Mutating a nanobody against a Lactobacillus bacteriocin immunity protein

The starting design is a 123-residue nanobody that sits against a mostly helical patch of its target, a bacteriocin immunity protein from an unclassified Lactobacillus. All structures and outcomes here are computed predictions, and real binding may differ.

Target sequence: MSTKKAAANLLNIVNTSLDSNLSIDEYNIILLAKKRLEKQEYLPSIANSMKSSLTPLAIKQQLSPAGRKLYRELLSPEFSDHQLGYGITQIFH

Starting nanobody: QVQLVESGGGLVQPGGSLRLSCAASGRGFSTLIMNWVRQPPGKGLEWVSGILPDGSQAVYADSVEGRFTIIRDNDKKMVYLQMTSLKTEDTAVYYCAKDNLGDEDDDEPSISEGQGTQVTVSS

Folding the sequences together gives this model.
């Protein structure tokens, strides 16, 4: 999947998630990603940052149904480091 | 489907250490988020710790952080909970649990169907 197509797909997924019932932590993480996507920032950085921020919530079973769906999408091959051509250290919070 | 069996519990004094084991059987262990949960006497289930499928990140409940370490070994299909500096409030039956985020049909965390392993910290 091209980076341009992947960015558009991720923005659609993010917009759908923001229309859902999210916790405040999920909302803030996803809203930040939306703003970065709209500014056309570097897609692998956005995807990896969102994954790392949501990961503690996923492990703690604190993701909403919409948050679990988004997180599952981020784990898919379309957003893997290898597919996006991004091989730098992930940032964890 | 993955089946989980806990072991390694016992009676220990405050300040002591134990290591719990969770043996998995079946396919797909390496794709699961794995957790430890516990049930203190007369109380409901309490989440303790969890670890990503590849082991790259673990998180802990505030009450155990710094004292407990979750470890997984995907080759042996094992999860461990290394407990140190045990307190009387750690007394509980401990269960391992799985969460398969990659499968919409199995999209809920599920606790082991076994009896768990009893940890008793006596003052």
């Amino acid at each position: 999947m091209s980076t341009k197509k992947a960015a558009a797909n991720l923005l659609n997924i993010v917009n759908t998630s923001l229309d859902s019932n999210l916790s405040i932590d999920e909302y803030n993480i996803i809203l930040l990603a939306k703003k970065r996507l709209e500014k056309q920032e570097y897609l692998p950085s956005i995807a990896n940052s969102m994954k790392s921020s949501l990961t503690p919530l996923a492990i703690k079973q604190q993701l909403s149904p919409a948050g679990r769906k988004l997180y599952r999408e981020l784990l898919s091959p379309e957003f893997s480091d290898h597919q996006l051509g991004y091989g730098i250290t992930q940032i964890f919070h | 489907q993955v089946q989980l069996v806990e072991s390694g519990g016992g009676l220990v004094q405050p300040g002591g250490s134990l290591r719990l084991s969770c043996a998995a059987s079946g396919r797909g262990f390496s794709t699961l988020i794995m957790n430890w949960v516990r049930q203190p006497p007369g109380k409901g289930l309490e989440w303790v710790s969890g670890i990503l499928p590849d082991g790259s990140q673990a998180v802990y409940a505030d009450s155990v952080e710094g004292r407990f370490t979750i470890i997984r070994d995907n080759d042996k299909k094992m999860v461990y909970l290394q407990m140190t500096s045990l307190k009387t409030e750690d007394t509980a039956v401990y269960y391992c649990a799985k969460d398969n985020l990659g499968d919409e049909d199995d999209d809920e965390p599920s606790i082991s169907e076994g009896q768990g392993t009893q940890v008793t910290v006596s003052s």

Numbering is sequential along each chain, with no antibody scheme. The nanobody's Ile33, Leu52 and Val59 gather around target Ile59, while its Gln57, Trp47 and Pro109 rest on target Thr55, Lys60 and Gln61, respectively. In the long binding loop, Leu101 lies against target Arg68 and Tyr71, and the loop's Asp99, Glu104 and Asp107 form salt bridges with target Arg68, Arg72 or both. This design is the first lead, and each trial makes one mutation in the current lead.

Trial 1. How would you describe the predicted impact of Ala58 to Thr on binding?

Result: Negative, most likely. The nanobody's Ala58 has no steady contact with the target, and with threonine there the complex cannot be placed reliably. The contacts do not explain why. Alanine stays.

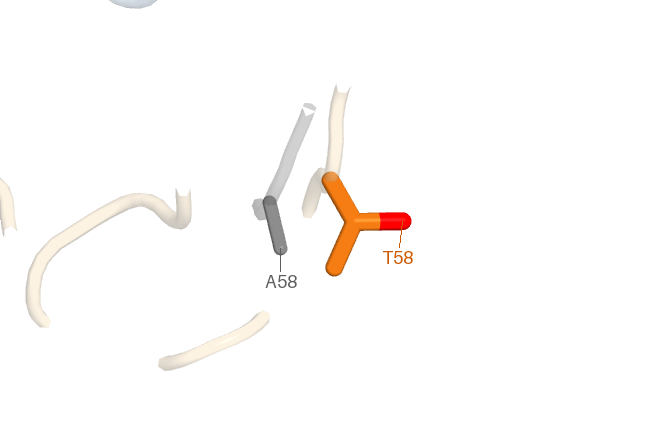
Nanobody Ala58 to Thr, with the old side chain gray and the new one orange; target residues, blue in close-ups, are too distant to appear here. Each close-up shows one of several predicted models, with close polar atoms joined by dashes; the discussion ignores those that don't recur across predictions.

Trial 2. Classify the Val59 to Tyr variant as likely affinity-enhancing, affinity-reducing or neutral.

Result: Strongly affinity-reducing, by prediction. The nanobody's Val59 fits against target Pro56 and Ile59, whereas the tyrosine variant has no dependable binding position. The large ring probably overfills a space suited to a short branched side chain, and valine is kept.

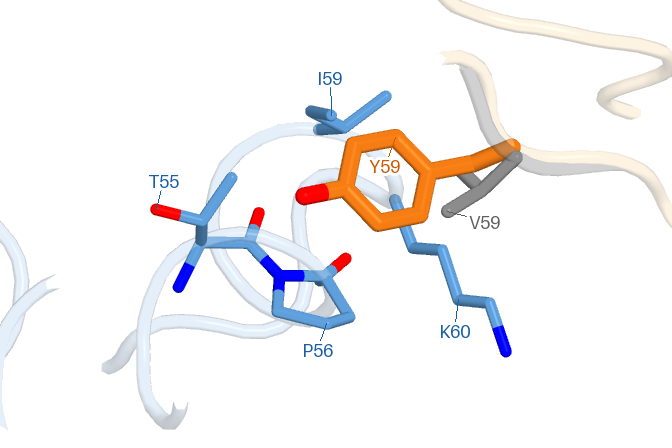
Val59 to Tyr, overlaid on the lead's pose, with target Thr55, Pro56, Ile59 and Lys60.

Trial 3. Relative to the current lead, is the Gly102 to Phe variant predicted to be a tighter or a looser binder?

Result: Tighter, in the model. Glycine only grazes target Arg72, while phenylalanine reaches target Leu75. The nanobody's Glu104 loses its packing and salt bridge with target Arg72, and its Asp107 also loses a bridge to that arginine. Covering the nonpolar leucine appears to outweigh those losses. Phe102 is carried forward.

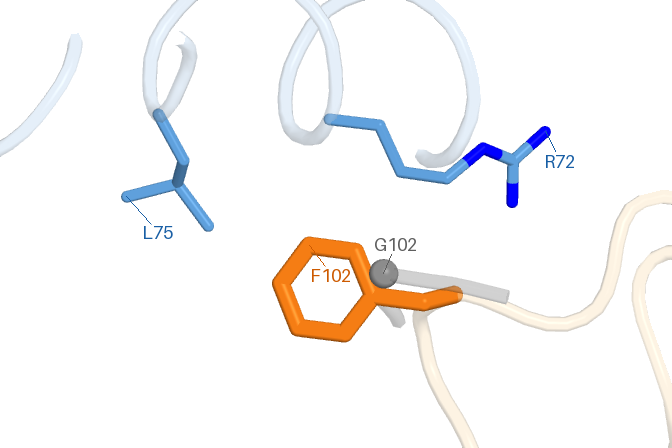
Gly102 to Phe, with target Arg72 and Leu75.

Trial 4. What impact would you expect Leu52 to Trp to have on binding?

Result: Strongly positive, by prediction. Tryptophan keeps leucine's contacts with target Thr55 and Ile59 and extends to target Tyr71. Elsewhere, nanobody Asn35 now meets target Gln61, and nanobody Glu104 again rests on target Arg72. The broad indole ring plausibly helps by spanning nonpolar surface that leucine cannot cover. Trp52 joins Phe102 in the current lead.

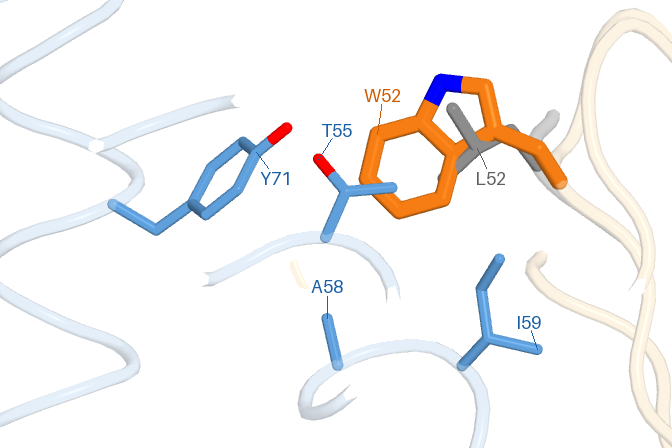
Leu52 to Trp, with target Thr55, Ala58, Ile59 and Tyr71.

Trial 5. Is Phe102 to Val expected to be affinity-enhancing, affinity-reducing or neutral?

Result: Sharply affinity-reducing, as modelled. In the current lead, Phe102 lies against both Tyr71 and Leu75 of the target. Valine merely brushes target Arg72 and Leu75. Like glycine, it seems too short to cover this patch, so being hydrophobic is apparently not enough. Phenylalanine stays.

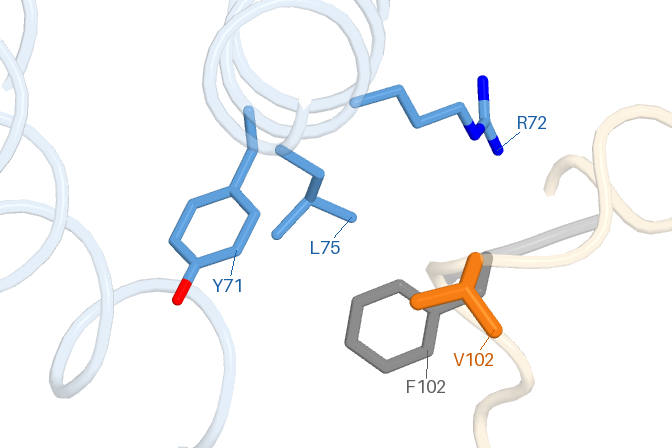
Phe102 to Val, with target Tyr71, Arg72 and Leu75.

Trial 6. Does Gly50 to Met give a tighter or a looser predicted binder than the current lead?

Result: Much looser, in the model. The nanobody's Gly50 makes only glancing contact with target Ile59, and adding methionine leaves the binding arrangement uncertain. The absence of a side chain may be what lets the target come close. Glycine is retained.

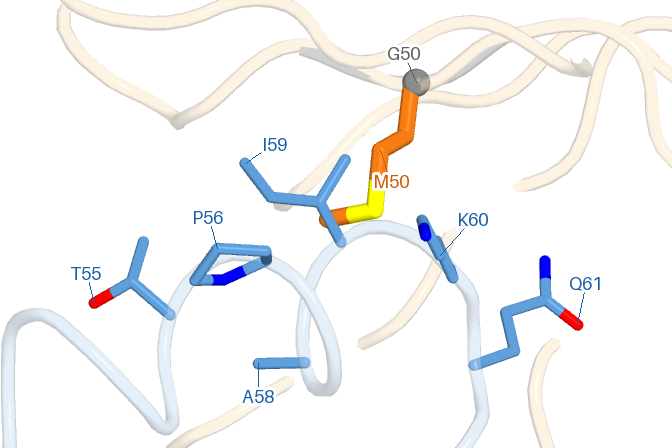
Gly50 to Met, overlaid on the lead's pose, with target residues including Ala58, Ile59, Lys60 and Gln61.

Trial 7. How would you describe the predicted impact of Leu101 to Ile on binding?

Result: Negligible, most likely. Isoleucine gives up leucine's packing against target Arg68 but preserves the contact with target Tyr71 and the backbone hydrogen bond to target Arg72. The two side chains are alike in size and hydrophobicity, which seems sufficient here. The lead keeps leucine.

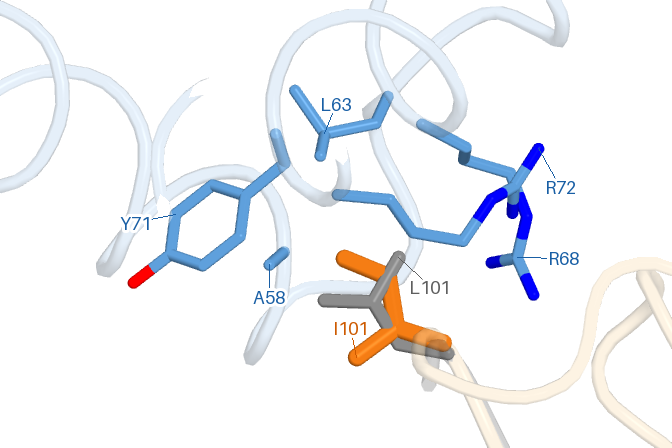
Leu101 to Ile, with target Ala58, Leu63, Arg68, Tyr71 and Arg72.

Trial 8. Classify the expected effect of Glu104 to Phe as affinity-enhancing, affinity-reducing or neutral.

Result: Affinity-reducing, by a large predicted margin. Both side chains lean on target Arg72, so the contacts alone do not account for the drop. One possibility is that a negative charge is useful near this arginine even without a salt bridge. Glutamate remains.

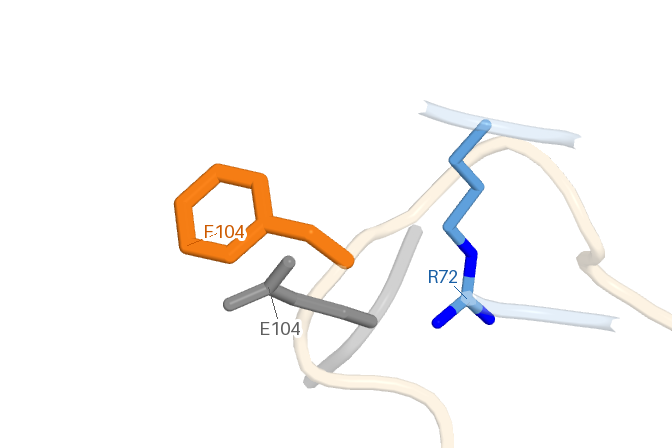
Glu104 to Phe, with target Arg72.

Trial 9. Relative to the current lead, would you expect the Trp52 to Asn variant to bind more tightly or more loosely?

Result: More loosely, by prediction. Of tryptophan's three target partners, Thr55, Ile59 and Tyr71, asparagine keeps only Thr55. Nanobody Gln57 leaves target Ile59 and forms hydrogen bonds to target Thr55 and the backbone of target Ser52. The nanobody's Asn35 and Leu101 also lose contact with target Gln61 and Arg68, respectively. The new polar bonds apparently cannot replace the lost packing, and Trp52 stays.

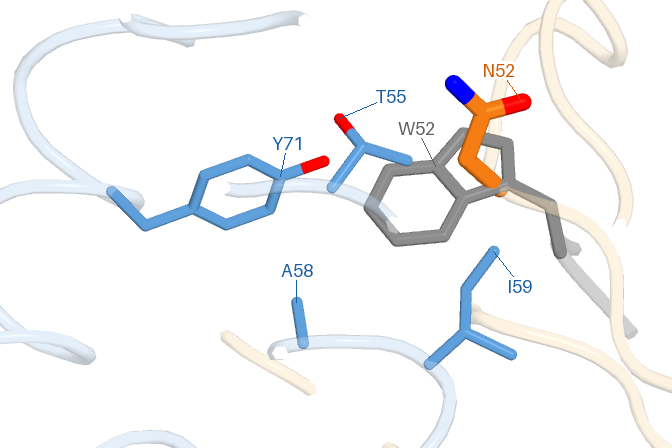
Trp52 to Asn, with target Thr55, Ala58, Ile59 and Tyr71.

Trial 10. What is the expected impact of Gly50 to Ile on binding?

Result: Strongly negative, as modelled. Where glycine skims target Ile59, isoleucine yields no trustworthy arrangement of the complex. Flexible methionine and branched isoleucine fare alike, suggesting too little room for bulk of either shape. The lead is unchanged.

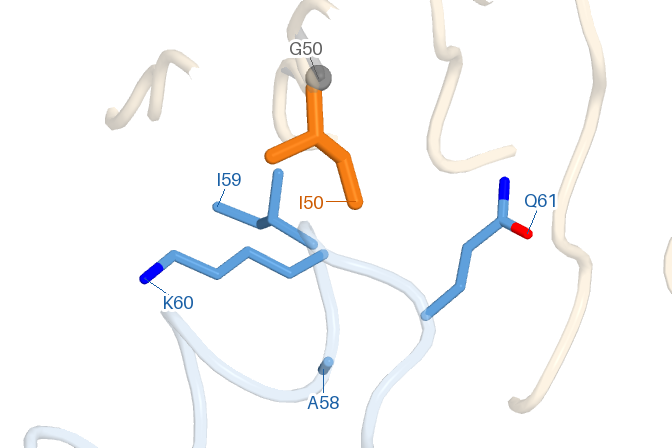
Gly50 to Ile, overlaid on the lead's pose, with target Ala58, Ile59, Lys60 and Gln61.

Trial 11. Classify the Asn35 to Ser variant as likely affinity-enhancing, affinity-reducing or neutral.

Result: Affinity-enhancing, by prediction. Asparagine simply rests against target Gln61, whereas serine forms a hydrogen bond with it. Nanobody Trp47 also gains a hydrogen bond to the backbone of target Ile59. The smaller polar side chain may let these groups line up better. Ser35 is carried forward with Trp52 and Phe102.

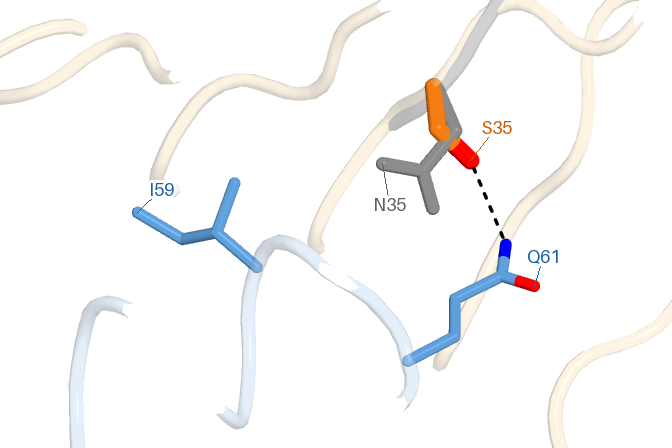
Asn35 to Ser, with target Ile59 and Gln61.

Trial 12. Is the Ser35 to Asp variant predicted to be a tighter or a looser binder than the current lead?

Result: Far looser, in the model. Serine hydrogen-bonds to target Gln61, but the aspartate variant cannot be positioned with any certainty. Since the similarly sized asparagine is accommodated, charge is the likelier problem: a carboxylate is costly to bury without a positive partner. Serine stays.

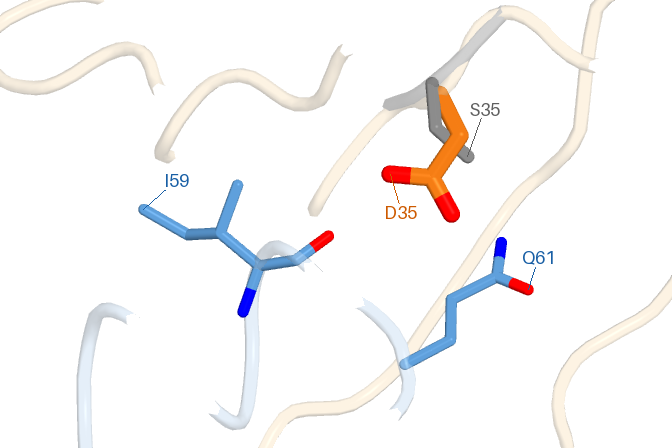
Ser35 to Asp, overlaid on the lead's pose, with target Ile59 and Gln61.

Trial 13. How would you describe the predicted impact of Pro109 to Leu on binding?

Result: Negligible, most likely. Either residue sits against target Gln61. Nanobody Asp99 gains packing and a hydrogen bond with that glutamine, while the nanobody's Ser35 and Trp47 lose their hydrogen bonds to the target. The exchange seems roughly even, and proline is kept.

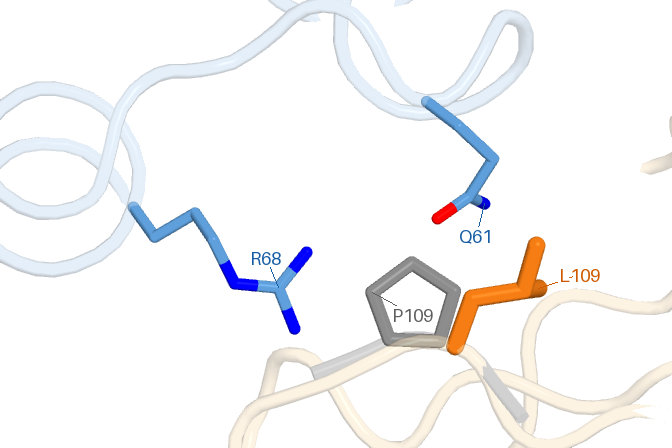
Pro109 to Leu, with target Gln61 and Arg68.

Trial 14. Would you expect Glu104 to Asp to be affinity-enhancing, affinity-reducing or neutral?

Result: Neutral, as modelled. Aspartate keeps glutamate's contact with target Arg72 and adds a salt bridge, with no clear benefit. Set beside the phenylalanine variant, this suggests that either acid suits the position, whether or not a bridge forms. The lead retains Glu104.

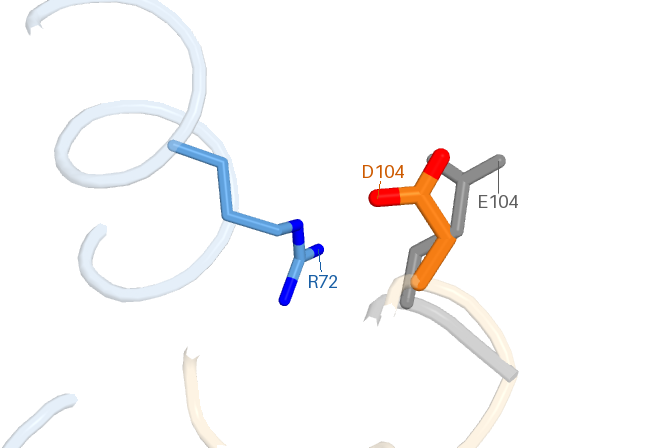
Glu104 to Asp, with target Arg72.

Trial 15. Relative to the current lead, is the Asp99 to Phe variant expected to be tighter or looser?

Result: Neither; predicted affinity is about the same. Phenylalanine trades the salt bridge with target Arg68 for packing against target Ala58 and Arg68. That arginine gains a backbone hydrogen bond with nanobody Asp107 and a salt bridge with nanobody Glu108, while nanobody Phe102 loses target Tyr71. Gains and losses plausibly cancel, and Asp99 stays.

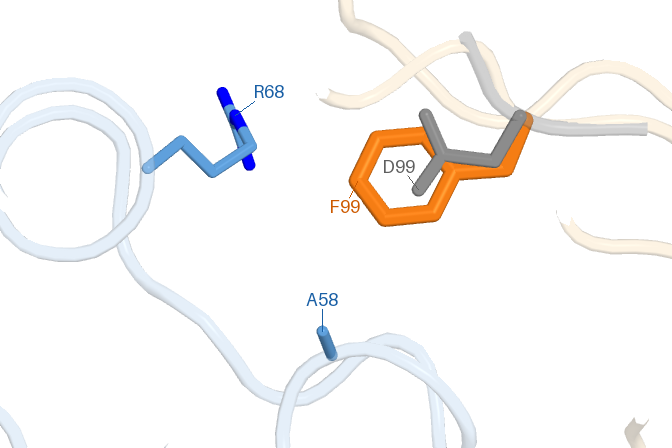
Asp99 to Phe, with target Ala58 and Arg68.

Trial 16. What impact is Asp107 to Glu predicted to have on binding?

Result: Very little, most likely. Aspartate's salt bridges with target Arg68 and Arg72 give way to a backbone hydrogen bond to Arg68, and nanobody Asp106 adds another to the same arginine. These particular bridges appear replaceable. The mutation is not carried forward.

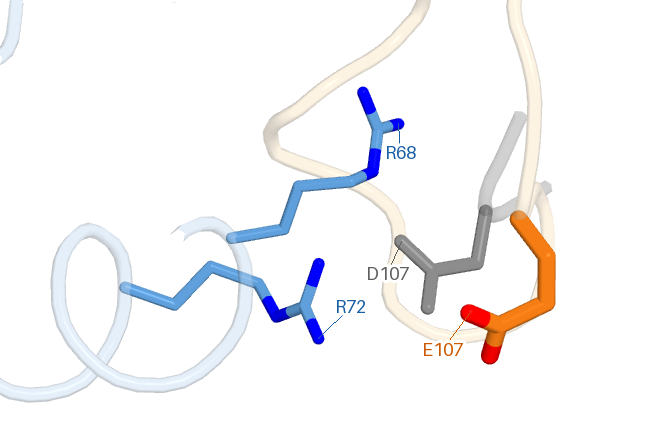
Asp107 to Glu, with target Arg68 and Arg72.

Trial 17. Classify the Ile33 to Gln variant as likely affinity-enhancing, affinity-reducing or neutral.

Result: Strongly affinity-reducing, by prediction. The nanobody's Ile33 nestles against target Ala58 and Ile59, and with glutamine no reliable binding position emerges. A polar amide is probably a poor match for those two nonpolar side chains. Isoleucine stays.

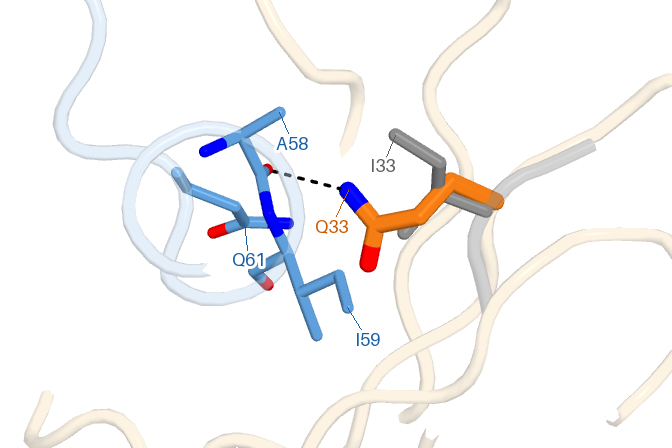
Ile33 to Gln, with target Ala58, Ile59 and Gln61.

The best design overall combines Asn35 to Ser, Leu52 to Trp and Gly102 to Phe. It is predicted to bind far better than the starting nanobody, and its interface is modelled with confidence.

Final nanobody: QVQLVESGGGLVQPGGSLRLSCAASGRGFSTLIMSWVRQPPGKGLEWVSGIWPDGSQAVYADSVEGRFTIIRDNDKKMVYLQMTSLKTEDTAVYYCAKDNLFDEDDDEPSISEGQGTQVTVSS

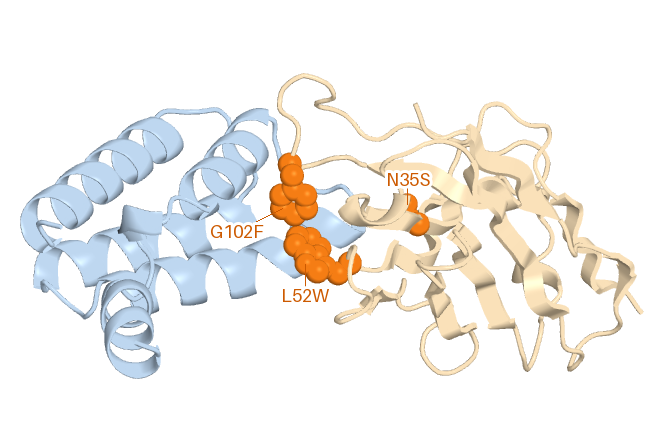
The whole final complex, with the target pale blue, the nanobody pale orange and the side chains that differ from the start as orange spheres.

Against this target, the predictions favor broad nonpolar coverage of its Ile59, Tyr71 and Leu75. On the nanobody, that means large aromatics at Trp52 and Phe102, supported by aliphatic side chains at Ile33 and Val59 and by leucine or isoleucine at position 101. They also favor a small, uncharged hydrogen-bonding residue at nanobody position 35, facing target Gln61, with the nanobody's Trp47 lying along target Ile59 to Gln61.

Near target Arg68 and Arg72, the predictions favor an acid at nanobody position 104, although the individual salt bridges from its positions 99 and 107 can be exchanged for other contacts. The nanobody changes they disfavor are bulk at Gly50, tyrosine at 59, threonine at 58, a negative charge at 35, a polar amide at 33, phenylalanine at 104, and smaller side chains in place of the rings at 52 and 102.